Researcher: This site on the queuine/archaeosine tRNA-ribosyltransferase from Luteibacter mixes acidic side chains with hydrophobic patches and a lysine. How does an antibody Fv satisfy the charges while covering the greasy parts?

The target sequence is MKYCDGQVSQLGDIVSLGGKLGTVVSDIDGGQYGISPEYSAEQWAYLGAGVMIEFESYGLIHYIEPEHDLVLVHRAESK

The starting Fv is VH: QVQLQQSGGGLVQPGGSMKIFCAASGFTFSSYTMDWVRQSPEKGLEWVAEIDSAFFNYETYYAESVKGRFTITRDDSKSRMSLQMNSLRAEDTGIYYCSGRYKNIDYWGQGTTVTVSS VL: DIQLTQTPLSLPVSLGDQASISCRSSQSLSESLASNLLHWYLQKPGQSPKLLIYKASNRESGVPDRFSGSGSGTDFTLKISSVEAEDLGVYFCSQPYGEPTFGGGTKLEIK

The predicted pose of the binder on its target:
């Protein structure tokens, strides 16, 4: 997935939607998945494209295209 | 057994201050996002404030009507959340509920009444 | 802010009736947000609100299957297929986006 500014989403990205924080927990486009079983390829690879983002306020949401106000806040550290 | 036990509240004069509390048991408090929601006959249910879990370093959010007057805090070591309310107004009168959320799990406290009146 | 308008304000029923409660949002909550971020709560007399339905159609654990949620975009519906005495109270829709908001409530009461 690309954010509205053209940057490509990555596993572990910290994002904001409506001012509330979330994390890219599954990168289906890139084949990169979070460690927890609930974020695994077995759970989400069948969706074929996009990312799973978990927000504390909104729960788990699947995006193929970004919301207008979905903003990258930080990249994850590599470790 | 999951429980959110609230305490504090009561009568306060306009311009006064009050602190209300929410104590959690029966679940891993540090994993939960915590909220305050108030209820009044005139406005119904109104969201007041939210504090993120430890994962997002306890980021705080406030309704515009309470910004600068209310402060939400939590102490995960005591499984407790509190709301400091300053410069209280009559429109702040209501029943205040604490609420905790993790994934699709949602718990609410029993409510505590705050009355702002002379 | 997203405003939520519930209808009716009061819904008198007999036990065993079907009940239908509507919630309309001032902005779309469906596919433009990639999720129907609309929830339904029941507040029984003297109690705090309890979550019934999350994301328009998903029943919370322990909620009977006589409760169903539907809708997308701006129009959402909660249905009770056969009202029981324990279903009495005030139903609220809510949305968590940005500054969270609640509907004004619908009181389900026995005729």
């Amino acid at each position: 997935m690309k954010y509205c500014d053209g940057q490509v989403s990555q596993l572990g990205d910290i994002v904001s939607l409506g001012g509330k924080l979330g994390t890219v927990v599954s990168d289906i486009d890139g084949g990169q998945y979070g460690i927890s079983p609930e974020y695994s390829a077995e759970q989400w690879a069948y969706l074929g494209a996009g990312v799973m983002i978990e927000f504390e306020s909104y729960g788990l949401i699947h995006y193929i295209e970004p919301e207008h106000d979905l903003v990258l806040v930080h990249r994850a550290e590599s470790k | 057994q999951v429980q959110l036990q609230q305490s504090g509240g009561g009568l306060v004069q306009p311009g006064g201050s009050m602190k209300i509390f929410c104590a959690a048991s029966g679940f891993t408090f540090s994993s939960y996002t915590m909220d305050w929601v108030r209820q009044s006959p005139e406005k119904g249910l109104e969201w007041v404030a939210e504090i993120d879990s430890a994962f997002f370093n306890y980021e705080t959010y406030y309704a515009e009507s309470v910004k600068g007057r209310f402060t939400i805090t939590r102490d995960d070591s005591k499984s407790r959340m509190s709301l400091q309310m300053n410069s209280l107004r009559a429109e702040d009168t209501g029943i205040y509920y604490c609420s905790g959320r993790y994934k699709n799990i949602d718990y609410w406290g029993q409510g505590t009444t705050v009355t702002v009146s002379s | 802010d997203i405003q939520l308008t519930q209808t009716p304000l009061s819904l008198p029923v007999s036990l065993g009736d079907q009940a239908s409660i509507s919630c309309r949002s001032s902005q779309s909550l469906s596919e433009s947000l990639a999720s129907n971020l609309l929830h339904w709560y029941l507040q029984k007399p003297g109690q705090s609100p309890k979550l019934l339905i999350y994301k328009a159609s998903n029943r919370e654990s322990g909620v009977p299957d006589r409760f169903s949620g539907s809708g997308s975009g701006t129009d959402f519906t909660l249905k009770i297929s056969s009202v029981e005495a324990e279903d009495l109270g005030v139903y609220f829709c809510s949305q968590p986006y940005g500054e969270p908001t609640f509907g004004g409530g619908t009181k389900l009461e026995i005729k």

Modeller: Every structure and every verdict on binding here comes from computation, not measurement. Numbering is sequential along each chain, with no antibody scheme. Binder residues are marked heavy or light, and all others are the target's.

Researcher: What does light Y97N do in CDR-L3?

Modeller: It gives a much poorer predicted binder. Light Tyr97 rests against Leu17 and Gly18 and hydrogen-bonds to Asp69. With asparagine, no reliable pose emerges. The shorter side chain probably cannot replace the ring's surface or reach.

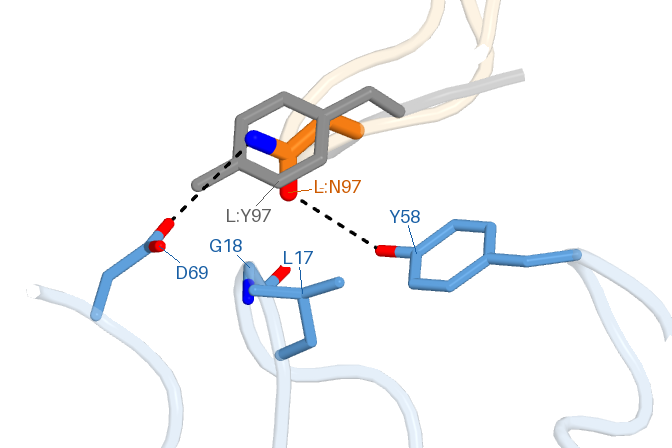
Light Y97N near target Leu17, Gly18, Tyr58 and Asp69, with the old side chain gray, the new one orange and target residues blue. Each close-up shows one of several predicted models, with close polar atoms joined by dashes; only those that persist from model to model count as bonds in the text.

Researcher: And light E31R, in CDR-L1?

Modeller: The modelled interface improves, and this becomes the running best. The glutamate only grazes Glu67, as the arginine does Tyr63 and Glu67. The loop's contacts shift: light Ser32 takes over a backbone hydrogen bond to Glu67 from light Leu33 and engages His62 and Tyr63. Replacing a negative charge near Glu67 with a positive one plausibly helps, even without a salt bridge.

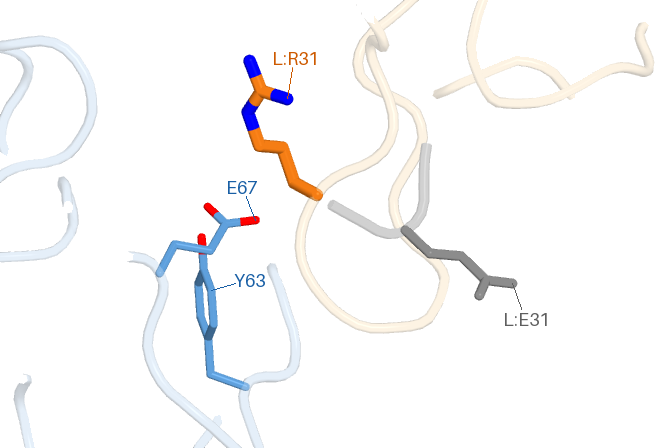
Light E31R near target Tyr63 and Glu67, with the old binder superimposed on the new pose.

Researcher: What about heavy D52P + heavy F55W + light K55E, in CDR-H2 and CDR-L2?

Modeller: That is expected to hurt. Proline removes a like charge beside Glu56, but heavy Thr33 and heavy Ser53 lose their hydrogen bonds to that residue. Tryptophan makes less contact with Thr23 than phenylalanine does. Light Glu55 lacks the lysine's hydrogen bonds to the Tyr58 and Leu60 backbone. No swap can be blamed individually.

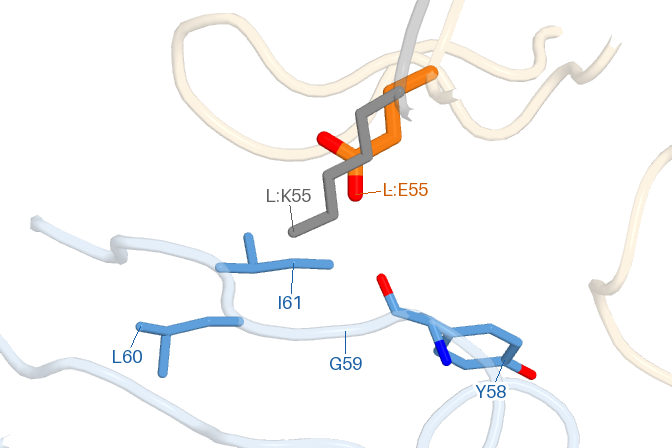
Light K55E near target Tyr58, Gly59, Leu60 and Ile61.

Researcher: How about light K55Y + light P96W + light P100Y, in CDR-L2 and CDR-L3?

Modeller: The modelled interface deteriorates sharply. Light Tyr55 keeps the bond to the Tyr58 backbone but not to Leu60. Light Trp96 only brushes Tyr58, where proline sits snugly, and light Leu37 also loses that ring. Light position 100 stays peripheral. The added bulk may disturb the fit around Tyr58.

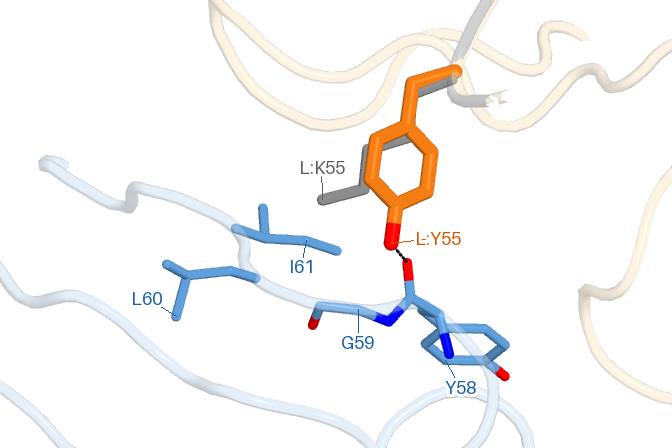
Light K55Y beside target Tyr58, Gly59, Leu60 and Ile61.

Researcher: And heavy S53K + heavy F56T + heavy R101Y, across CDR-H2 and CDR-H3?

Modeller: This candidate is a poorer predicted binder. Heavy Lys53 trades serine's hydrogen bonds to Glu56 for a salt bridge. Heavy Tyr101 lies against Glu56 and Ser57 and bonds to the Gly59 backbone, whereas arginine bonds to that of Glu56. Heavy Phe56 covers Ile14, Leu21, Gly22 and Glu56, but threonine reaches only Leu21. That lost coverage is a plausible cost, though not isolated.

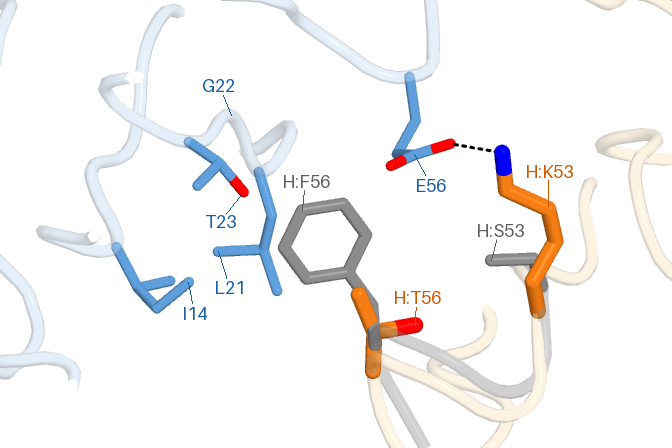
Heavy F56T + heavy S53K near target Ile14, Leu21, Gly22, Thr23 and Glu56.

Researcher: What happens with light P96S alone?

Modeller: It is expected to hurt badly. Proline sits against Tyr58, and the serine version has no dependable pose. Proline probably supplies both a nonpolar face for that ring and stiffness for CDR-L3.

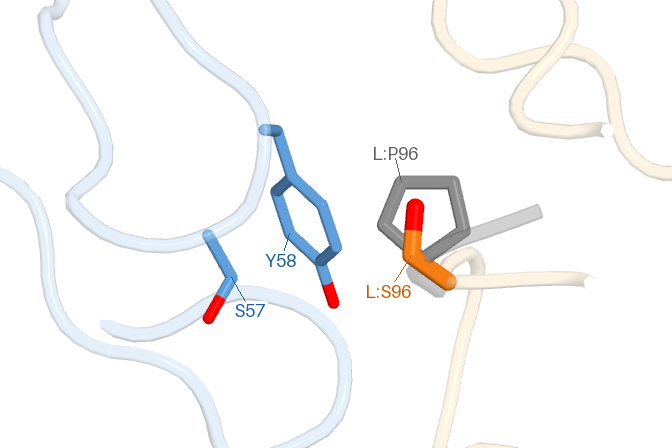
Light P96S beside target Ser57 and Tyr58.

Researcher: And heavy R101Y + heavy K103R in CDR-H3, with light S32G in CDR-L1?

Modeller: This is a better predicted binder and the new running best, carrying all three swaps forward. Heavy Tyr101 exchanges a hydrogen bond for packing against Glu56 and Ser57. Heavy Arg103 keeps the lysine's Glu38 salt bridge and Tyr39 hydrogen bond, while also pairing with Glu54 and leaning on Tyr39. Light Gly32 gives up serine's His62 and Tyr63 contacts but retains the backbone bond to Glu67. Glycine's flexibility may be what lets light Leu33 bond to the His62 backbone. This candidate cannot apportion the credit.

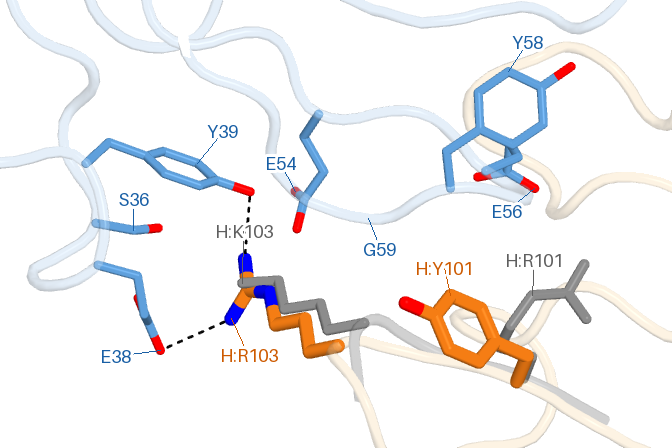
Heavy K103R + heavy R101Y near target Glu38, Tyr39, Glu54 and Glu56.

Researcher: What of heavy F56V + light L37G + light K55R, in CDR-H2, CDR-L1 and CDR-L2?

Modeller: The modelled interface deteriorates greatly. Valine keeps Leu21 and Glu56 but misses Ile14 and Gly22. Glycine abandons the leucine's packing against Tyr58 and Ile61, and arginine fails to reproduce the lysine's bonds to the target backbone. Light Tyr97 also leaves Leu17 and Gly18. Losing hydrophobic cover in several places probably adds up.

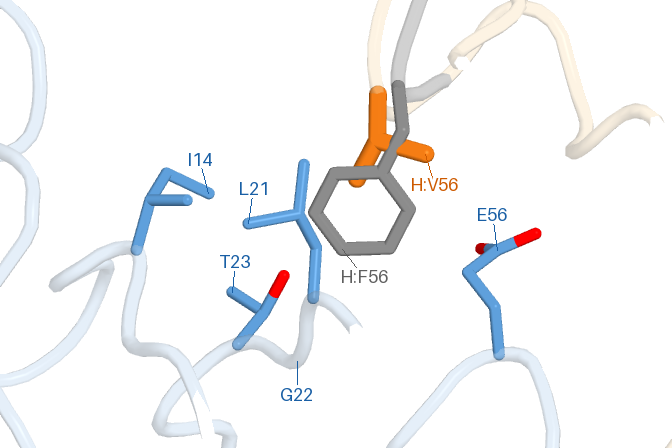
Heavy F56V near target Ile14, Leu21, Gly22, Thr23 and Glu56.

Researcher: And light S30P, in CDR-L1?

Modeller: A far poorer predicted binder results. Proline presses against Glu67, which serine hardly reaches. However, the backbone bond to Glu67 moves from light Gly32 to light Arg31, light Ser35 loses Ile61, and light Tyr97 loses Tyr58. Despite some new heavy-chain packing, proline may force an unfavorable loop shape.

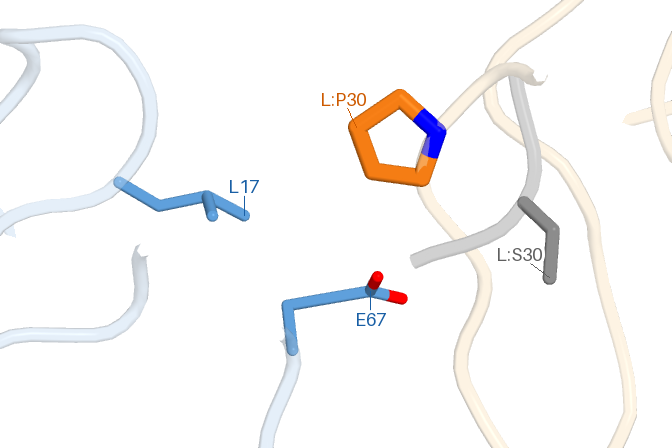
Light S30P near target Leu17 and Glu67, with the old binder superimposed on the new pose.

Researcher: Does heavy S53T matter in CDR-H2?

Modeller: Predicted binding is about the same, so the running best stands. Threonine preserves serine's backbone and side-chain hydrogen bonds to Glu56 and adds some packing. The shared hydroxyl probably makes them interchangeable.

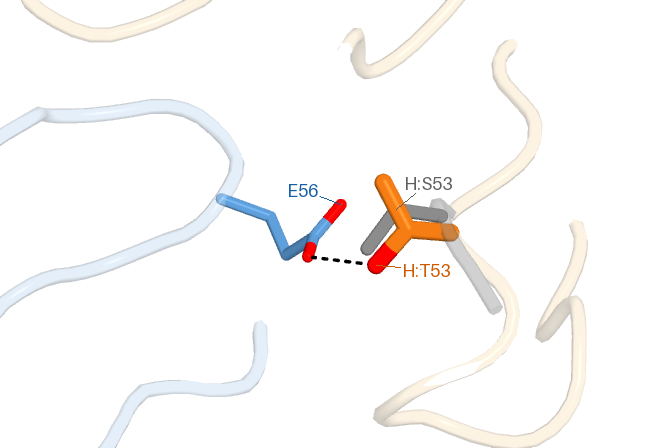
Heavy S53T beside target Glu56.

Researcher: What about reverting with heavy R103K?

Modeller: It is expected to make little difference, and arginine stays. Lysine retains the Glu38 salt bridge and Tyr39 hydrogen bond, and still touches Glu54 without bridging to it. Either cation seems adequate, suggesting the earlier gain owes more to heavy R101Y, light S32G or both.

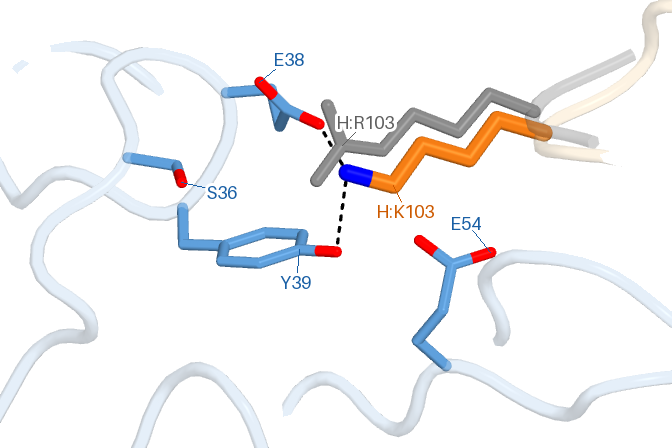
Heavy R103K near target Ser36, Glu38, Tyr39 and Glu54.

Researcher: And heavy S53K + light R31E + light G32S?

Modeller: Together they are expected to hurt a great deal. Lysine again replaces hydrogen bonds to Glu56 with a salt bridge. Light Glu31 loses even arginine's faint contacts, light Ser32 lacks glycine's backbone bond to Glu67, and light Leu33 lets go of His62 and Ile64. This fits an acid being unwelcome near Glu67, although the swaps' effects are entangled.

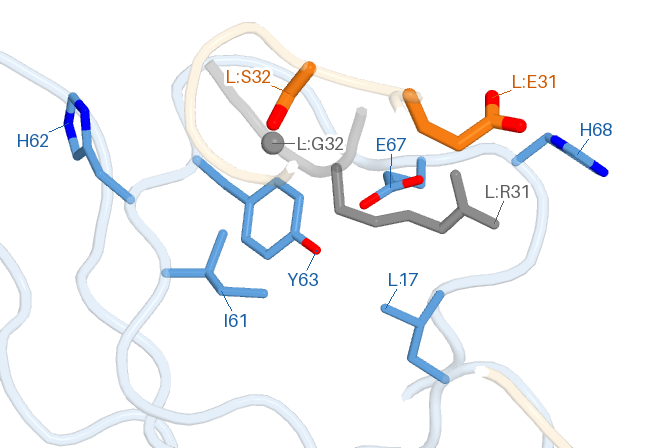
Light G32S + light R31E near target His62, Tyr63 and Glu67.

Researcher: How does heavy E50D fare in CDR-H2?

Modeller: The modelled interface is about as good, with no new running best. The shorter acid keeps the Lys20 salt bridge but drops the Ser57 hydrogen bond. Light Gly98 also loses its backbone bonds to Lys20 and Tyr58, apparently at little cost.

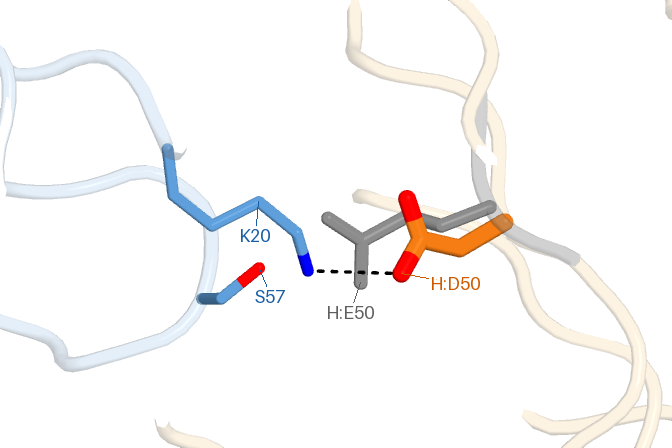
Heavy E50D near target Lys20 and Ser57.

Researcher: And heavy E50T, which removes the charge?

Modeller: Predicted binding again holds level, and glutamate stays. Threonine makes no lasting target contact, so even the Lys20 salt bridge seems dispensable. Its attraction may barely repay the cost of stripping water from the charges.

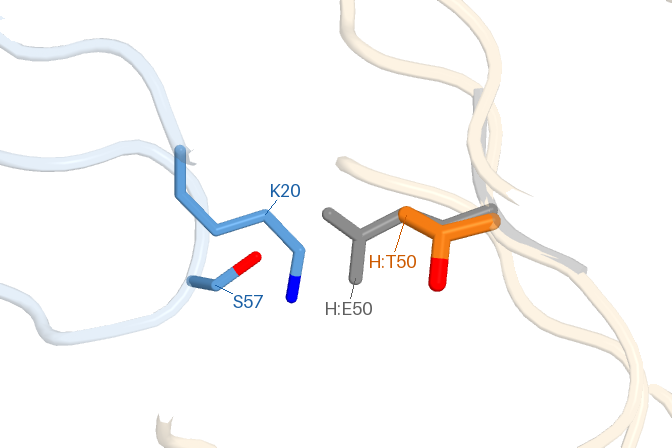
Heavy E50T near target Lys20 and Ser57.

Researcher: What does light G98L do in CDR-L3?

Modeller: The modelled interface deteriorates. Leucine replaces glycine's backbone bonds to Lys20 and Tyr58 with one to Gly18, and lies against Gly19 and Lys20. Those old bonds vanish harmlessly with heavy E50D, so contacts alone don't explain this. The loop may need glycine's small size or flexibility.

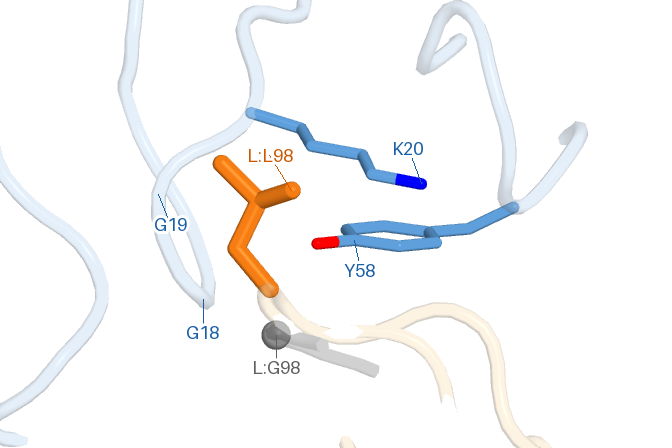
Light G98L near target Gly18, Gly19, Lys20 and Tyr58.

Researcher: Which design is best overall?

Modeller: The one carrying heavy R101Y + heavy K103R + light E31R + light S32G. It is a far better predicted binder than the start, with a confidently modelled interface.

Its sequence is VH: QVQLQQSGGGLVQPGGSMKIFCAASGFTFSSYTMDWVRQSPEKGLEWVAEIDSAFFNYETYYAESVKGRFTITRDDSKSRMSLQMNSLRAEDTGIYYCSGYYRNIDYWGQGTTVTVSS VL: DIQLTQTPLSLPVSLGDQASISCRSSQSLSRGLASNLLHWYLQKPGQSPKLLIYKASNRESGVPDRFSGSGSGTDFTLKISSVEAEDLGVYFCSQPYGEPTFGGGTKLEIK

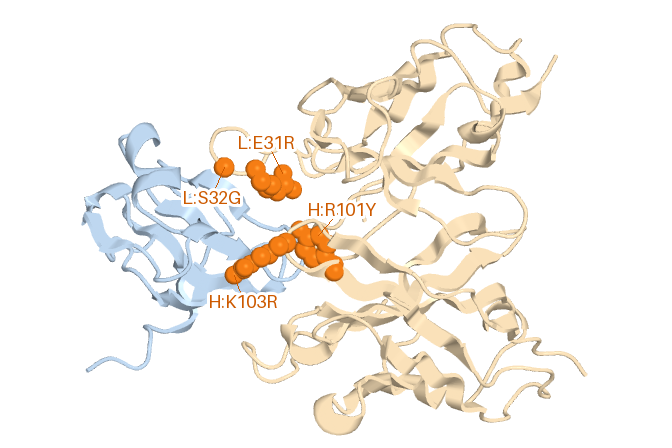
The whole final complex, with the target pale blue, the binder pale orange and side chains that differ from the start as orange spheres.

Researcher: So what does this target want?

Modeller: The predictions favor keeping light Pro96 against Tyr58, light Tyr97 across Leu17, Gly18 and Asp69, and glycine at light 98. Near Glu67, they favor arginine over glutamate at light 31 and no proline at light 30. Either cation at heavy 103 suits Glu38 and Glu54, and a small hydroxyl side chain at heavy 53 suits Glu56. The acid at heavy 50 is optional.

With support only from combined swaps, they also favor heavy Phe56 over Ile14 and Leu21, heavy Tyr101 against Glu56 and Ser57, light Gly32 beside Glu67, light Leu37 against Tyr58 and Ile61, and light Lys55 bonding to the target backbone. They argue against shrinking the hydrophobic anchors, crowding CDR-L3, or giving up close packing for an extra salt bridge.